The target is ammonia monooxygenase, from bacteria.

Target sequence: MPKLMRLDQKTVRDPEYLFWCPGCGDNHWFKTTGKEPRWTFNGDMERPTVHASILVKSANRESDRTCHLFIQDGRIQYLNDCSHDLAGQTVNMEDVGQ

Starting binder sequence: MTKEELKKELIKLFIELSKKYGKPPEFAHGGGVYFSKKKFSKEEIESAMNILLQVIEVYSPKFIEAMIKKMKKQQ

The two are predicted to dock like this:
């Protein structure tokens, strides 16, 4: 079962992939082409590896919300600077469908 | 609730919040430092709805429920 959802090219300019972040209780995405920021992706929807890290940070004046992670072999490795309860932990990615 | 009932509730919330704030509610966050724009055109809101519709066709009810909870916090 896939860990990523690829968005339809009709609705986005660049290939974008969504995944569930259990730490944030929300979706994150990355893209592999177009303008920065860009990531590399091994093409494996079941056991994705994505380089480099993904940093999601609020753009408002209250910057308490940080999610910082690596995706390696279908697992999320959260860095210690995450503002949520999974900071510093490694978890299996959730399957996005059933 | 059935998946279909959850999808309808999420769509209803998206429409209500989009109308209230003039921009779509947040349901996904991209990598990098980001900020939402203050105003979206009707076409941009419709594009965000199209992405939401793709997500809810694929996602399990568990995640749709979590998305509803997050959107309700944006009310």

Nothing here has been tested in the laboratory, so every structure and every effect on binding is a computed prediction.

We begin with H29N, Q54W and M67T together, a design that ranks far worse than the starting sequence. The model can no longer place the binder with confidence. Originally, H29 in the binder's loop pairs its backbone with target N27 and W29, Q54 in helix 2 hydrogen-bonds to target D8 and T11, and M67 only grazes the target. Tryptophan cannot reproduce the bonding of a glutamine amide, which may matter, but the three effects cannot be separated.

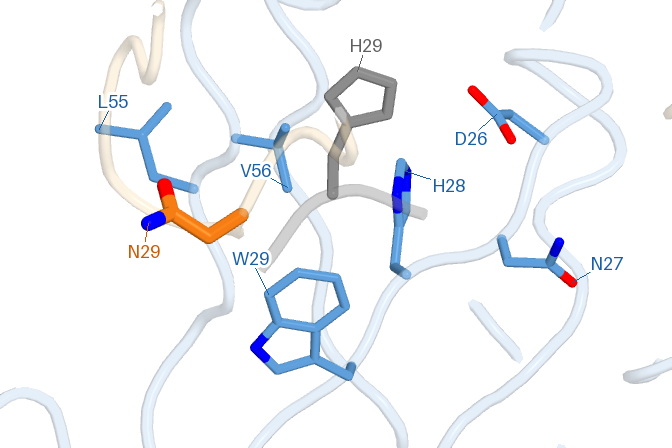
H29N overlaid on the earlier pose near target D26, N27, H28 and W29, with the old side chain gray, the new one orange and target residues blue. The close-ups each come from a single predicted structure, whose polar contacts are dashed; the text follows the consensus of the predictions, so the two can differ.

The single substitution S60D also ranks far worse, and again the pose is uncertain. S60, in the loop after helix 2, rests against target Q98. That end of the target includes E94 and D95, so an added negative charge may be repelled.

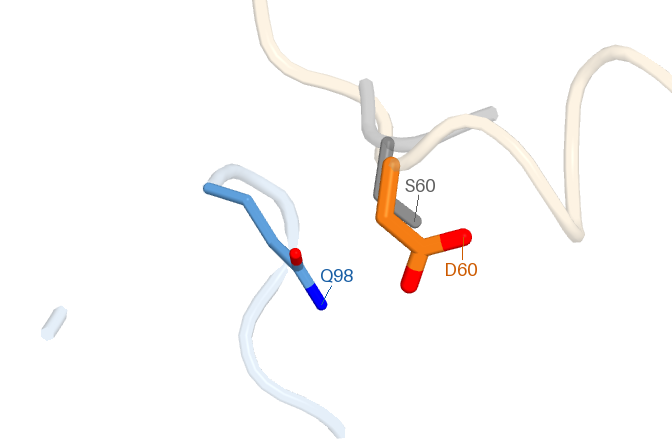
S60D overlaid on the earlier pose, beside target Q98.

With F63K, the design ranks far better. In helix 3, the phenylalanine lay against target W20, E94 and V96. Lysine still touches W20 and E94, reaches Q98, and adds a salt bridge to E94 and a hydrogen bond to the backbone of D95. It probably suits this spot because its carbon chain can cover the tryptophan while its charged tip meets the acid. This design becomes the parent sequence.

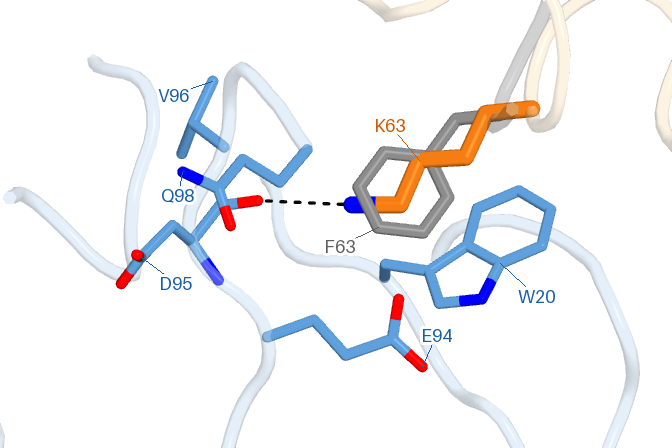
F63K with target W20, E94, D95, V96 and Q98.

Next comes G31A, which ranks far worse. The binder's G31 forms a backbone hydrogen bond with target W29, and with alanine there the model finds no reliable pose. The loop may lie too close to the target strand for a methyl group, or need a backbone shape that favors glycine.

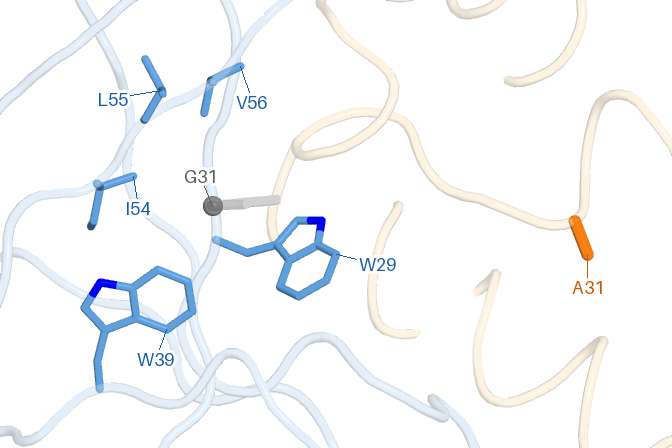
G31A overlaid on the earlier pose, near target W29, W39 and L55.

Combining H29Q, G31A and F35Y gives a design that ranks far worse. Q29 keeps its backbone pairing with target N27, but neither it nor A31 pairs with W29, and the binder's G32 loses its bond to target L55. Position 35 stays peripheral. G31A is the likely cause, since it is damaging alone.

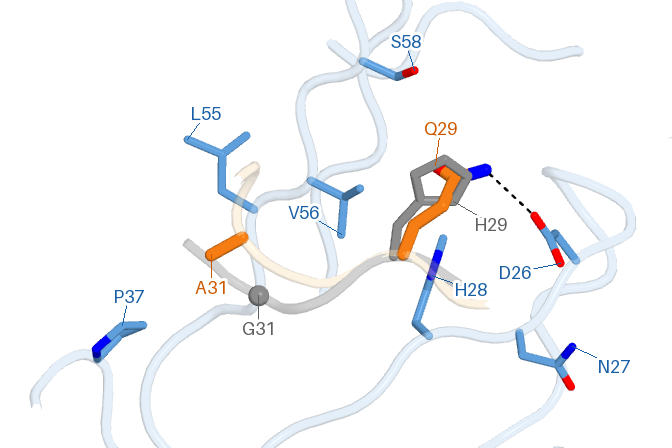
H29Q and G31A with target N27, H28, P37, L55 and V56.

On its own, F27A ranks worse. The binder's F27 bonds to target N27 through its backbone, yet alanine loses that bonding, and nearby H29 lets go of target W29 and V56. Perhaps the large side chain helps hold the loop in shape.

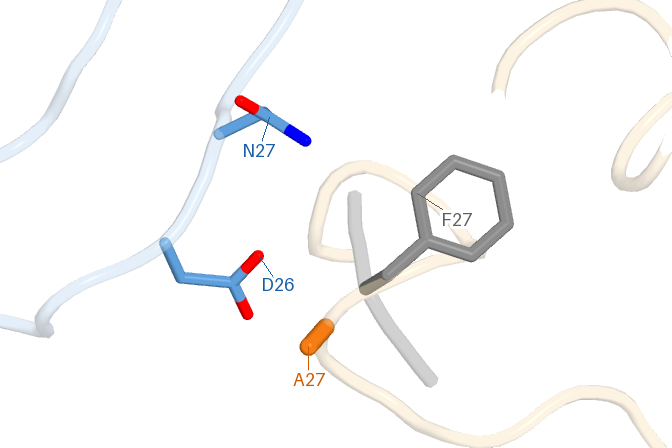
F27A beside target D26 and N27.

When H29Q is made alone, the design ranks about level with the parent sequence. Glutamine preserves the backbone pairing with target N27 and W29 and the contact with V56. It adds hydrogen bonds to D26 and H28, while helix 2 loses some to T11 and R13, so gains and losses may cancel. The parent sequence stays.

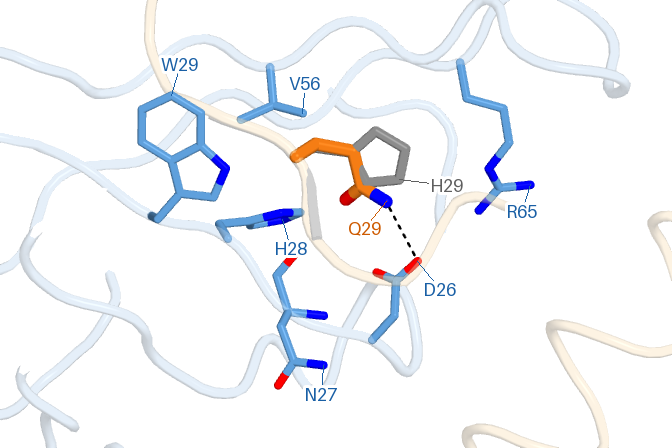
H29Q with target D26, N27, H28, W29 and V56.

A design carrying E26H, F27L and S36W ranks far worse. The binder's E26 had a hydrogen bond to the backbone of target N60, whereas histidine makes no lasting contact. L27 keeps only part of the bonding to target N27, and W36 merely brushes target A59. Replacing F27 again goes with a loss, though here it is not isolated.

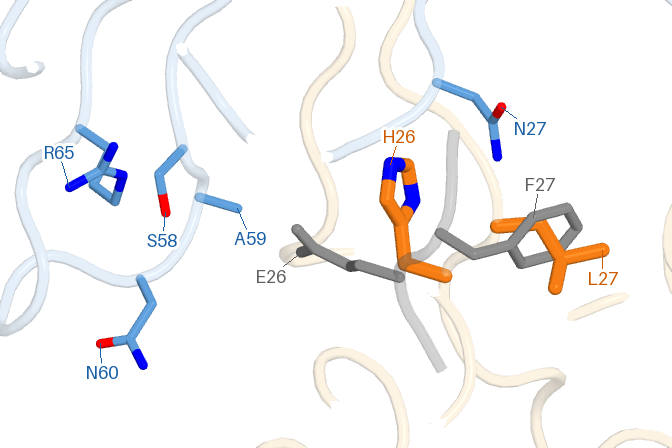
F27L and E26H near target N27, S58, A59 and N60.

Now take E26K, G32S and V55M, which together rank worse. K26 gives up the bond to target N60, S32 retains the backbone pairing with L55, and M55 in helix 2 extends from target L18 to N27. Meanwhile the binder's F27 loses its backbone pairing with N27 and Y59 leaves target W20. The longer methionine may crowd its neighbors, but no one substitution can be blamed.

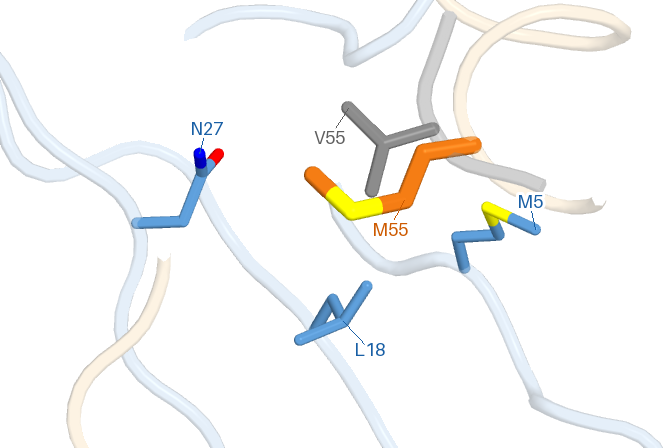
V55M with target M5, L18 and N27.

With Y59N, K63Y and Q74M, the design ranks far worse and has no dependable pose. Y59, in the loop after helix 2, had covered target W20, N27 and V96 and hydrogen-bonded to N27, and asparagine may be too short to do so. Tyrosine at 63 removes the charge that paired with target E94. Q74 was hardly in contact, so the other two are the likelier causes.

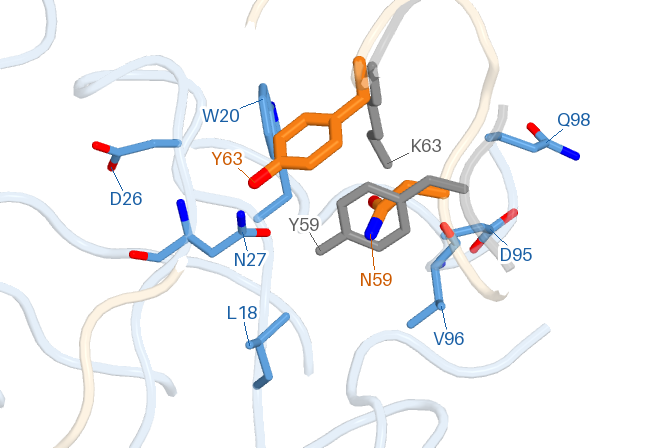
K63Y and Y59N overlaid on the earlier pose, near target W20, N27, D95, V96 and Q98.

E26D leaves the ranking essentially unchanged. The shorter acid loses the hydrogen bond to target N60 and finds no regular partner, which suggests that this bond is dispensable. We keep the parent sequence.

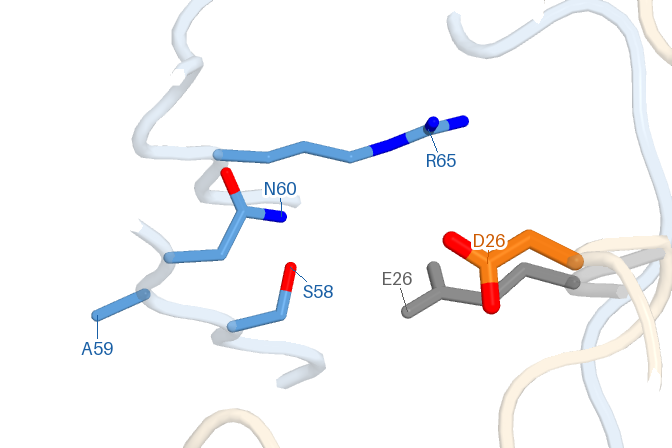
E26D near target S58, A59 and N60.

The combination of N50Y, I51L and K73N ranks worse. In helix 2, N50 touched target T11 and bonded to its backbone, and tyrosine does neither. I51 fitted against target L7, V12 and P15, while leucine keeps only L7. K73 had little contact to lose, so a poorer fit of helix 2 is the plausible explanation.

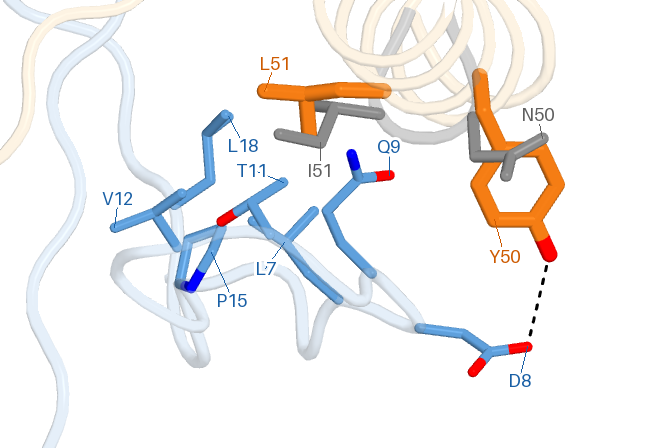
I51L and N50Y with target L7, T11, V12 and P15.

For E26W, Y59K and Q75M, the result is a design that ranks far worse. K59 still hydrogen-bonds to target N27, but the tyrosine's contacts with W20 and V96 disappear, and helix 2 loses bonds to T11 and R13. W26 only skims the surface and M75 is clear of it. A charge may sit poorly at 59, although this design does not test that alone.

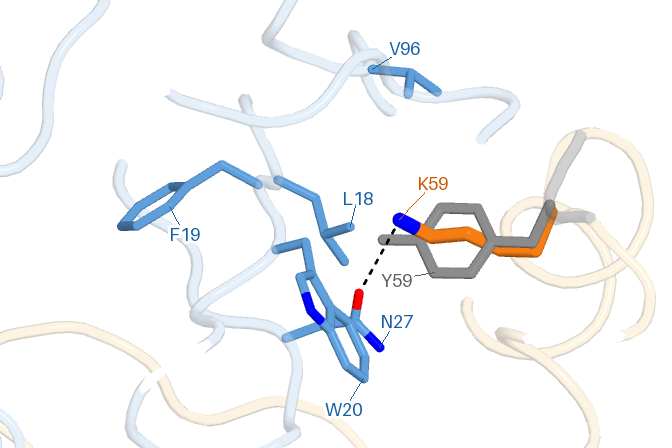
Y59K with target L18, W20, N27 and V96.

Putting H29Q, F35Y and Y59Q together gives a design that ranks better. Q59 gives up the ring's packing, but keeps a hydrogen bond to target N27 and adds one to the backbone of V96. Q29 maintains the strand pairing, and Y35 lightly touches target K57 and S58. Backbone bonding also shifts from the binder's F27 to A28, which now engages target D26 and W29. Because H29Q alone was neutral and Y35 is peripheral, Q59 is an appealing explanation, but an unproven one. All three substitutions enter the parent sequence.

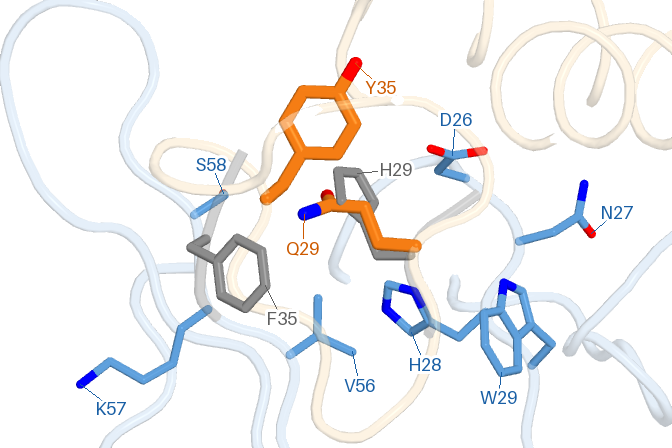
H29Q and F35Y with target N27, H28, W29, V56, K57 and S58.

From this new parent sequence, Q59G ranks far worse. Glycine loses the hydrogen bonds to target N27 and V96 and scarcely reaches the surface. The position seems to need a side chain long enough to span those residues, and glycine may also loosen the loop.

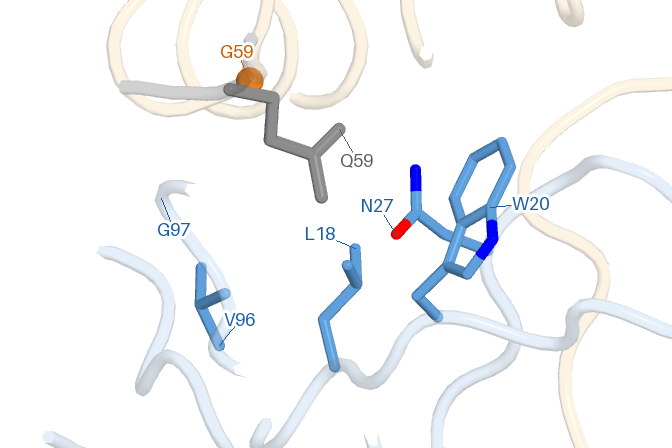
Q59G with target W20, N27 and V96.

The K63I design ranks far worse. Isoleucine still lies against target W20 and E94, but the salt bridge goes, along with the hydrogen bonds to the backbone of D95 and Q98. As with phenylalanine, nonpolar contact alone appears a poor substitute for lysine's charged tip.

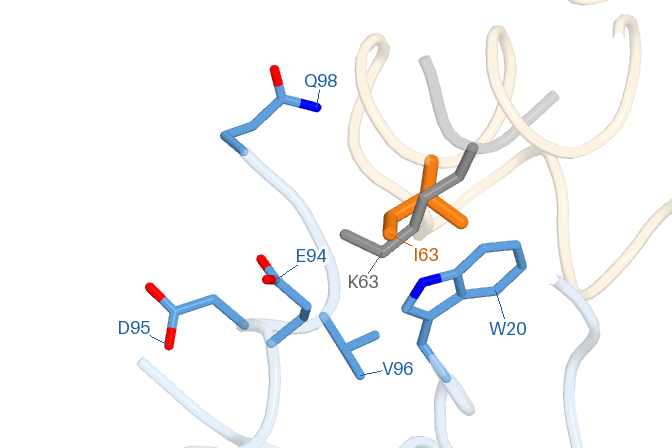
K63I with target W20, E94, D95 and Q98.

Back in the binder's long loop, G30K ranks far worse. Glycine had only slight contact with target W29, L55 and V56, whereas lysine presses against W29 and forms a salt bridge with D14. However, the binder's V33 loses its contact with W29, and Q59 its bond to target V96. Making room for a side chain may cost more than the salt bridge returns.

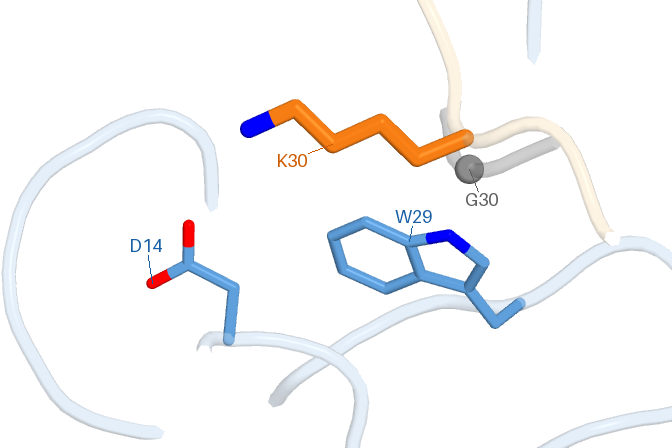
G30K with target D14 and W29.

G30S, a smaller change, likewise ranks far worse. Serine touches target W29, while the binder's A28 loses its backbone bonds to D26 and W29 and F27 resumes bonding to N27. Since both a small neutral residue and a long charged one rank so poorly, the loop probably depends on glycine's compactness or backbone freedom.

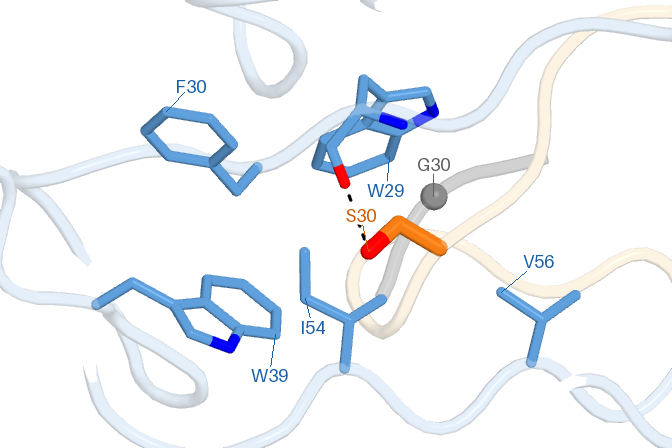
G30S with target W29, W39, I54 and V56.

The best design overall therefore carries H29Q, F35Y, Y59Q and F63K. It ranks far better than the starting sequence, and its interface is predicted with confidence.

Final binder sequence: MTKEELKKELIKLFIELSKKYGKPPEFAQGGGVYYSKKKFSKEEIESAMNILLQVIEVQSPKKIEAMIKKMKKQQ

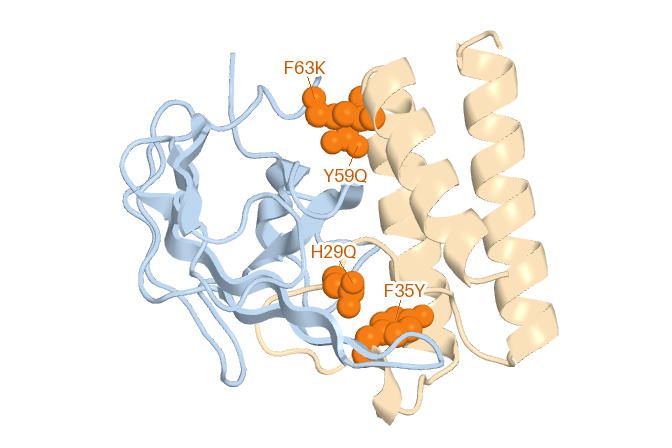
The final complex, with the target pale blue, the binder pale orange and the side chains that differ from the start as orange spheres.

So what does this target want? The predictions favor a binder loop, residues 28 to 32, whose backbone bonds to the target strands at D26, N27, W29 and L55. That loop does best with glycine at 30 and 31 and phenylalanine at 27, while 29 accepts histidine or glutamine and 26 either acid. Along helix 2, the favored designs keep polar N50 and Q54 for target T11 and D8, and nonpolar I51 and V55 for L7, P15 and L18, though these positions were only changed in combinations.

The clearest predicted gain is lysine at binder position 63, lying across target W20 with its charge at E94. Position 59 favors a long, uncharged side chain that can hydrogen-bond to target N27, with glutamine in the best design and tyrosine also workable. The predictions argue against side chains at 30 or 31, glycine at 59, aspartate at 60 and a purely nonpolar residue at 63.